# Fitting a nanobody to a helix-turn-helix protein

This site poses a mixed chemical problem. Its helices present positively charged side chains, while the neighbouring strands intersperse aromatic and other greasy groups with polar ones. A binder has to cover the greasy surface without leaving charges and hydrogen-bonding groups stranded.

The target is a helix-turn-helix type 11 domain-containing protein from Candidatus Woesearchaeota, or possibly one domain of it: MGQRDIIDFLKRSRSKWFNASEIASKLNLSVGSVLACLRRLRKSKLIDFRSQMTKAGMVYKNVFVYKFRKPK

The starting binder is a nanobody (VHH): QVQLQESGGGLVQAGGSLRLSCTYSGQTSSIKFMGWFRQAPGKERETVATIITGEGIIQYADAVKGRFTISRDNAKDTVYLEMNSLKPEDTAVYYCASSPNVDDDVVELNWGQGTQVTVSS

A model of the two together, with the target as the first chain:
Amino acid sequence: MGQRDIIDFLKRSRSKWFNASEIASKLNLSVGSVLACLRRLRKSKLIDFRSQMTKAGMVYKNVFVYKFRKPK
Amino acid sequence: QVQLQESGGGLVQAGGSLRLSCTYSGQTSSIKFMGWFRQAPGKERETVATIITGEGIIQYADAVKGRFTISRDNAKDTVYLEMNSLKPEDTAVYYCASSPNVDDDVVELNWGQGTQVTVSS
């Protein structure tokens, strides 16, 4: 489980936003492992993230989406 | 459980300003994520602004950056949305929502009842 692998994936598509399930699928990792890494990356301010609404039936839910953050 | 109540909506002319308030009560120490969301007639609900409370991280939708400001007053158990330079496309019901969970992929939200904002040209 590598934070570097996630950063490198996001860097390859630096204009796009991805949810954790998409990242997990592309890297062939469990969603749980990816979420743990994303939490660490978020807290270290190494990636961008934002809320996106998704709908299941009549219920709106929150999905976080993540994007490569360019170095300062 | 957490209860949320929005207020401060109303009718305002384009270019005007409004401040929305969301008071929260109940098991509020469990709140990890709060935000403002909106739903225009015939459209899907969308994110406007969010706060991750413990980390102090704030995010805005692109359409409102520079015009809207989210803030939180812990002493009053209130989160605000200051809306400036309002446009007719900002017309919507505005909802406050919260969650005790910021670490899962998909998170259910605890919703308020909403407050109507109408921006006339």

Residues are numbered sequentially along each chain, not by an antibody scheme. Every structure and binding effect here is computed, not measured. Each variant is made from, and compared with, the working design, meaning the best so far. Swaps are always in the binder.

At the start, the binder's framework lies against target S51, M53, K55 and Y60. CDR1 meets target N62 and F64, CDR2 covers target F49 and reaches R42 and K43, and CDR3 spans the helices and a strand.

## The target's helices and nearby F64

The first variant combines T50->Q and E55->V in CDR2 with D105->E in CDR3, and scores far below the starting design. Binder T50 only grazes target S51, but E55 forms a salt bridge with target R42, and D105 hydrogen-bonds to target S21. The variant has no reliable pose. Losing the salt bridge may contribute, though the swaps cannot be separated.

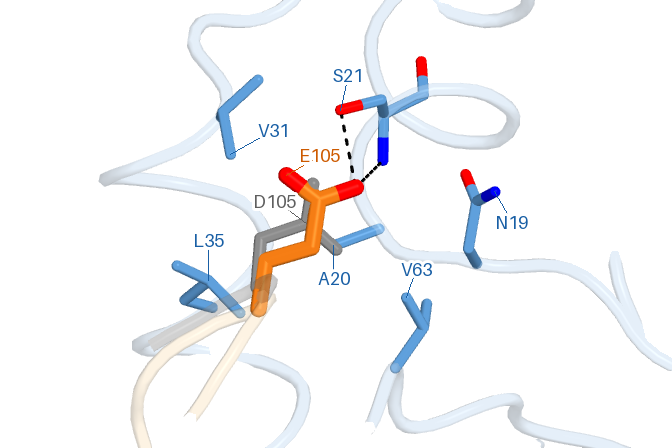
D105->E near target S21 and L35, with the old side chain gray, the new one orange and target residues blue. Here and below, any dashes link polar atoms that lie close in one sampled model; some don't hold up in repeat predictions, and the text doesn't count them.

With D103->P alone, computed binding goes down sharply. The aspartate pairs with both R39 and R42 on the target, whereas the proline lies against target N62 and F64. Binder D104 picks up R42, but E108 loses its salt bridge to target K61. Proline probably costs both a well-placed charge and the loop's original shape.

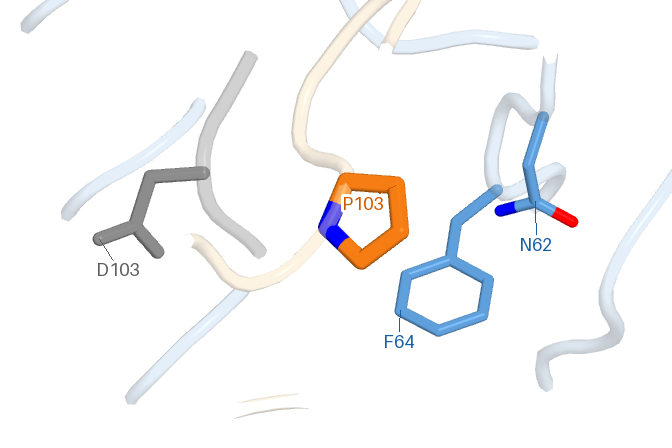
D103->P with target N62 and F64, the old binder overlaid on the new pose.

F33->T, in CDR1, is predicted to impair binding severely. The phenylalanine rests on target N62 and F64, and with threonine no dependable pose emerges. A short, polar side chain probably covers this patch too poorly.

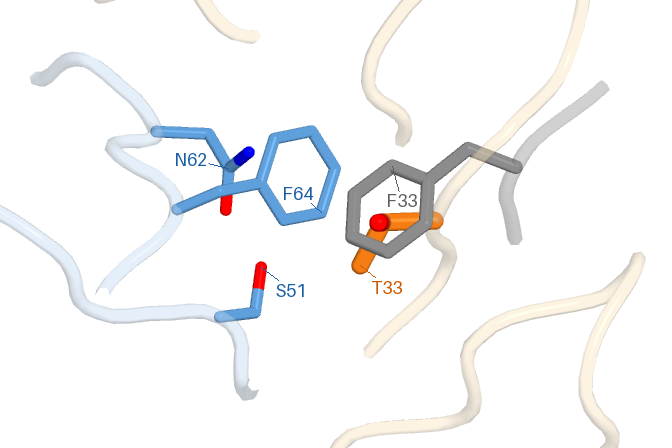
F33->T with target S51, N62 and F64.

Together, F33->Y, I57->L and V102->A give a poorer predicted binder. Tyrosine keeps the ring's contacts and adds hydrogen bonds to target S51 and N62. Binder L57 reaches target R42 as well as F49, and the A102 backbone bonds to R42, while E108 loses its salt bridge to target K61. Extra contacts need not pay, perhaps because buried polar groups must first shed water.

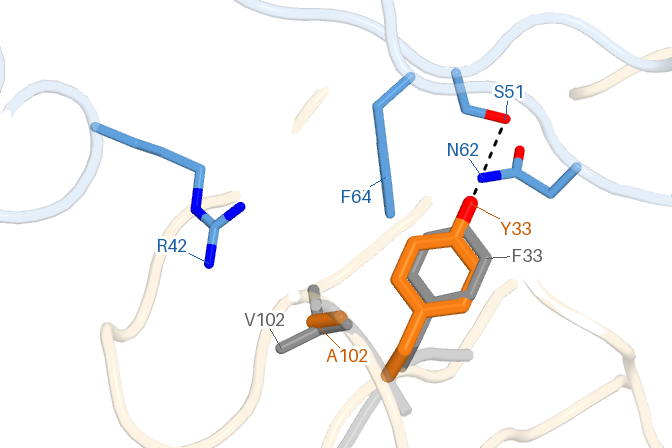
F33->Y and V102->A among target R42, S51, N62 and F64.

The predicted effect of I57->N, D103->Y and D105->N is strongly negative. Binder N57 still touches target F49, and N105 still bonds to target S21. Y103 lies against target R39 and R42 but cannot form salt bridges, and binder E108 loses target K61. The loss of negative charge opposite a basic surface is a plausible cause.

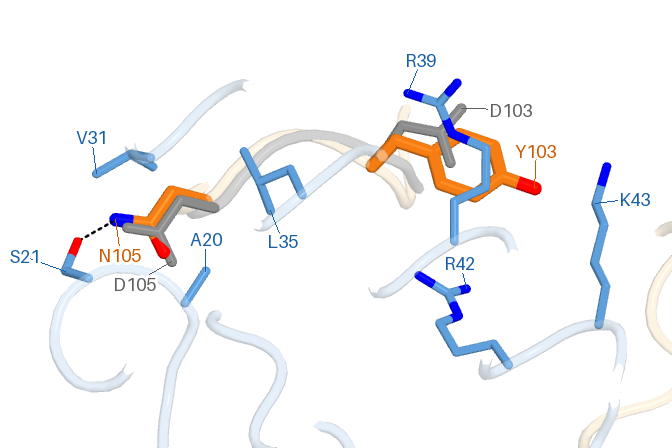
D105->N and D103->Y near target S21, R39 and R42.

## CDR3 and the flanking CDR2

L109->M scores above the starting design. Leucine touches target N62, while the longer, more flexible methionine also reaches K61, and binder W111 gains a hydrogen bond to the backbone of target Y60. The binder may settle more snugly against this strand. This variant becomes the working design.

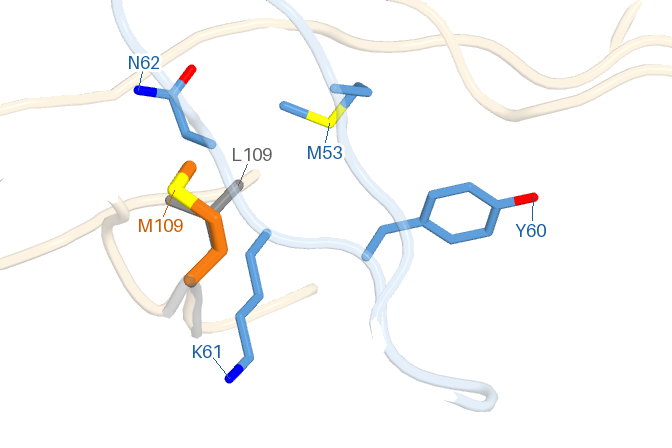
L109->M beside target M53, Y60, K61 and N62.

Computed binding goes down steeply with T50->V, E55->H and D105->Y. Binder V50 now presses on target S51. H55 keeps contact with target K43 but gives up the salt bridge to R42, and Y105 trades the hydrogen bond to target S21 for packing against N19, S21 and V63. Added packing apparently does not make up for the lost polar interactions.

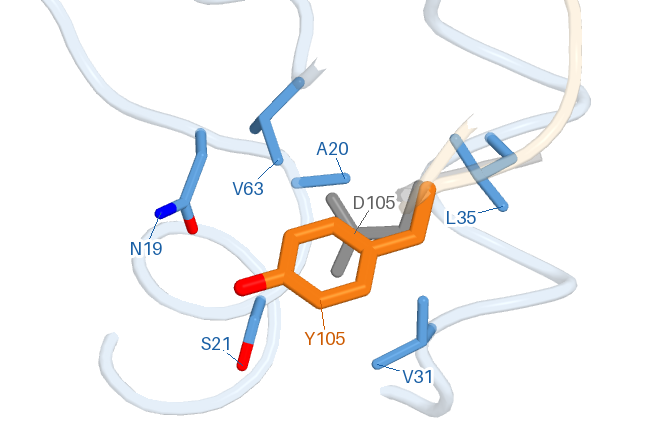
D105->Y near target N19, S21 and V63.

V107->I makes a better predicted binder. Both residues form a backbone-to-backbone hydrogen bond with target N62, but isoleucine's extra carbon brings side-chain contact with N62 and F64. It likely fills spare room while keeping valine's strand-friendly branching. Although binder M109 slips off target K61, I107 joins the working design.

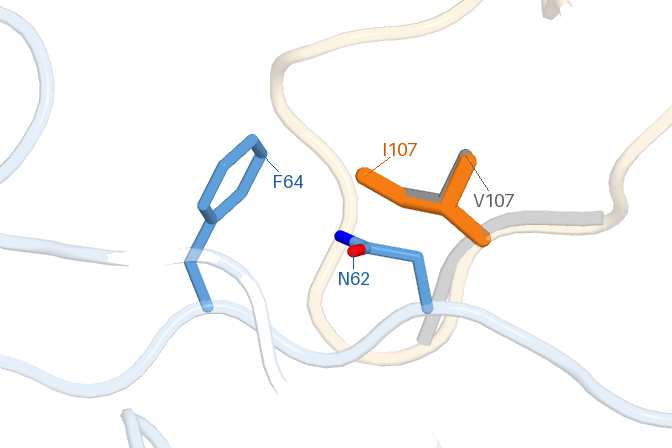
V107->I against target N62 and F64.

A variant carrying Q59->Y, D105->S and E108->D scores below the working design. Binder position 59 shifts from target F49 to R50. S105 loses the hydrogen bond to target S21 and only brushes its surroundings, while D108 keeps the salt bridge to target K61. Either lost interaction could matter.

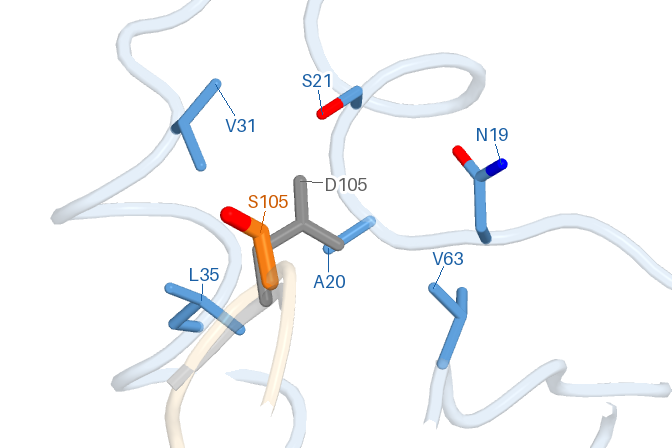
D105->S near target S21, V31, L35 and V63.

D104->K leaves computed binding about level. Aspartate and lysine both make only glancing contact with target L35, which may explain why even a charge reversal is tolerated. The swap is not kept.

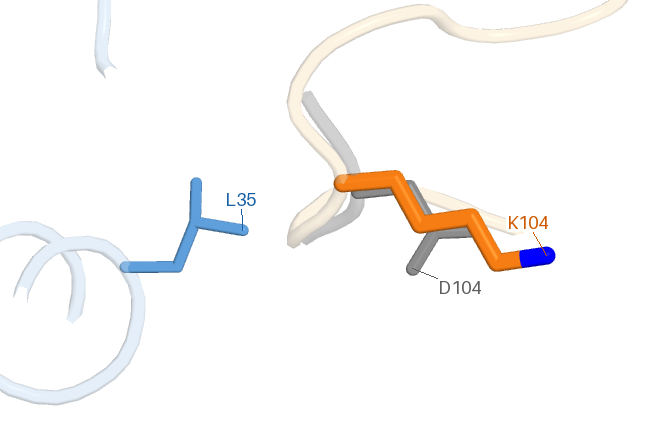
D104->K beside target L35.

## CDR1 and CDR3 around target N62

F33->Q, D103->E and I107->A together are predicted to impair binding greatly. These swaps strip nonpolar bulk from two binder positions that cover target N62 and F64, and lengthen the acid facing target R39 and R42. No credible pose results, so the individual effects are unknown.

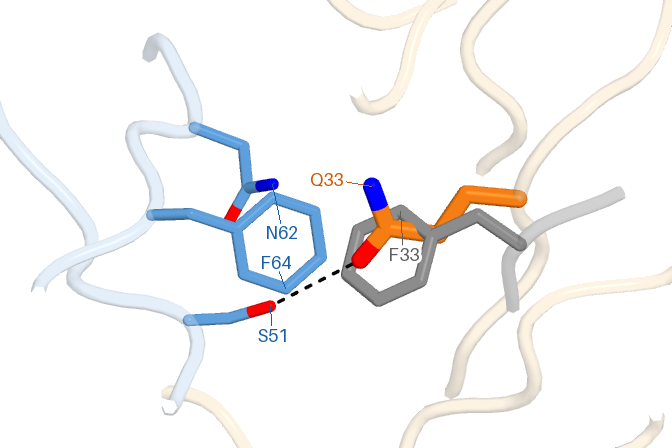
F33->Q with target S51, N62 and F64.

Combining F33->L, D104->Y and I107->T yields a much poorer predicted binder. Again there is no trustworthy pose to inspect. Both side chains on target N62 and F64 shrink, one also turning polar, and a bulky ring enters CDR3. Any of these, or their combination, could be responsible.

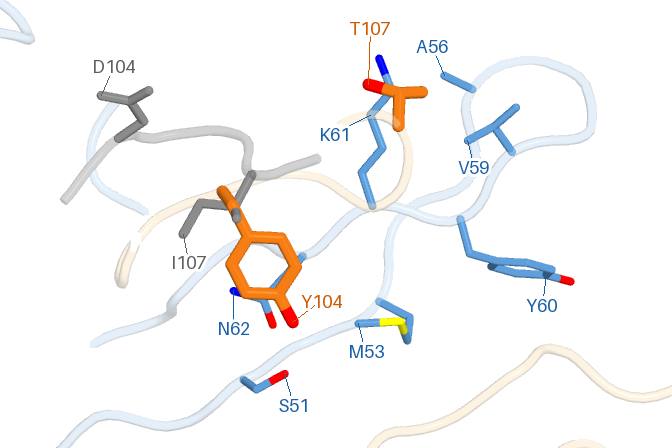
I107->T and D104->Y with target S51, M53, Y60, K61 and N62, the variant overlaid on the earlier design's pose.

For F33->Y, D105->N and I107->V, the predicted effect is large and negative. Binder Y33 again bonds to target S51 and N62, and N105 bonds to target S21 and the backbone of A20 and S21. V107 keeps its backbone bond but loses the packing on target N62 and F64. Undoing that earlier gain probably contributes, and new hydrogen bonds do not rescue the variant.

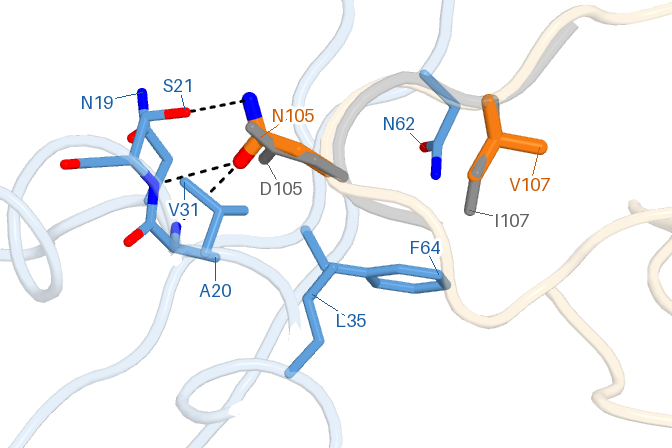
D105->N and I107->V near target A20, S21, N62 and F64.

## Contacts with target K61, F49, S21 and F64

On its own, E108->D scores about the same as the working design. The shorter acid still lies against target K61 and forms the salt bridge, so either length seems to serve. The working design retains E108.

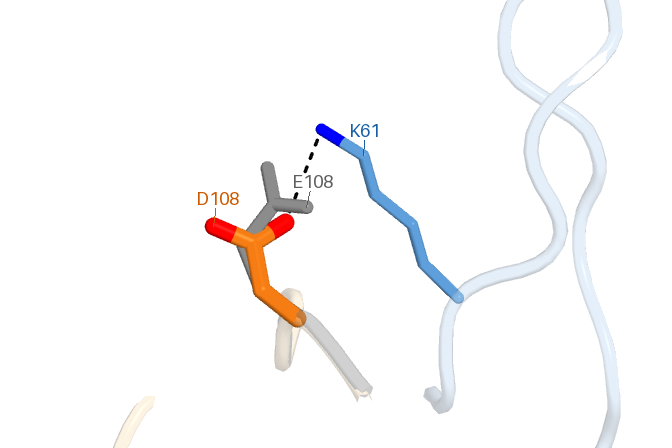
E108->D opposite target K61.

Q59->R barely moves computed binding. Arginine keeps glutamine's contact with target F49 and adds a hydrogen bond to its backbone. That gain may be offset by bringing positive charge toward a basic target. Q59 stays.

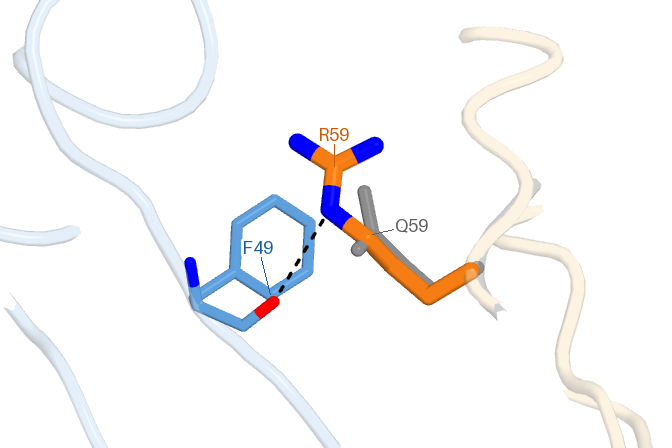
Q59->R next to target F49.

The predicted effect of D105->T is roughly neutral, and it is not adopted. Threonine gives up the hydrogen bond to target S21 and the packing on L35, leaving only faint contacts. Neither that bond nor the charge appears essential, which cautions against blaming their loss for the earlier combined results.

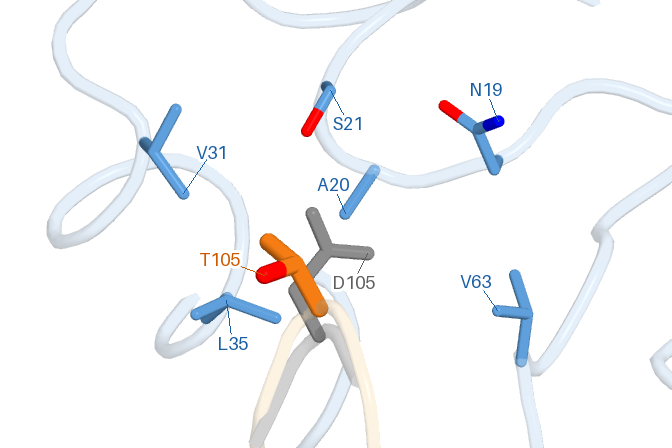
D105->T near target S21, V31 and L35.

F33->L, D104->K and E108->D together are predicted to improve binding, and all are kept. Binder L33 holds on to target F64 but no longer touches N62. K104 still skims target L35, and D108 pairs with target K61. The latter two swaps are neutral alone, which points toward leucine, but it is never tested singly and the contacts do not explain the gain. Its earlier appearance with Y104 and T107 shows how much the accompanying swaps matter.

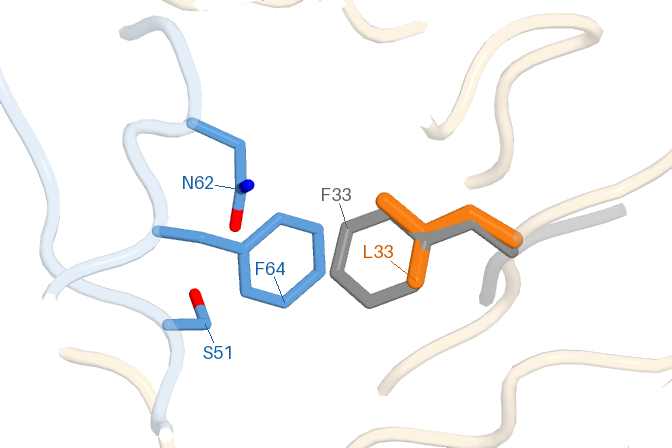
F33->L with target S51, N62 and F64.

## What this target wants from a binder

That last variant is the best overall. It carries F33->L, D104->K, V107->I, E108->D and L109->M, has a confidently modelled interface, and is a far better predicted binder than the start.

Its sequence is: QVQLQESGGGLVQAGGSLRLSCTYSGQTSSIKLMGWFRQAPGKERETVATIITGEGIIQYADAVKGRFTISRDNAKDTVYLEMNSLKPEDTAVYYCASSPNVDKDVIDMNWGQGTQVTVSS

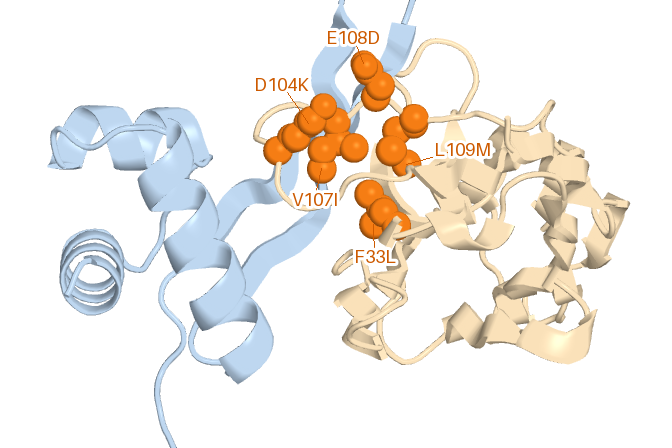
The final complex, with the target pale blue, the binder pale orange and side chains that differ from the start as orange spheres.

The predictions favor nonpolar cover for target F64 and N62: leucine or phenylalanine at binder position 33, isoleucine at 107 with its backbone bonded to N62, and methionine at 109. They also favor acids facing particular positive charges, with binder D103 at target R39 and R42, and either acid at 108 opposite target K61. Binder E55 at target R42 looks worth keeping, though it is changed only in combinations.

Binder I52 and I57 cover target F49, while framework F37, Q39, E44, R45, T47 and W111 hold target S51, M53, K55 and Y60. The framework contacts and I52 are never varied, so their worth is untested. There is some latitude at binder positions 59, 104 and 105, which tolerate arginine, lysine and threonine respectively.

The predictions disfavor threonine at binder position 33 and proline at 103. More tentatively, they argue against other polar residues at 33, smaller side chains at 107, and giving up salt bridges for extra packing or hydrogen bonds.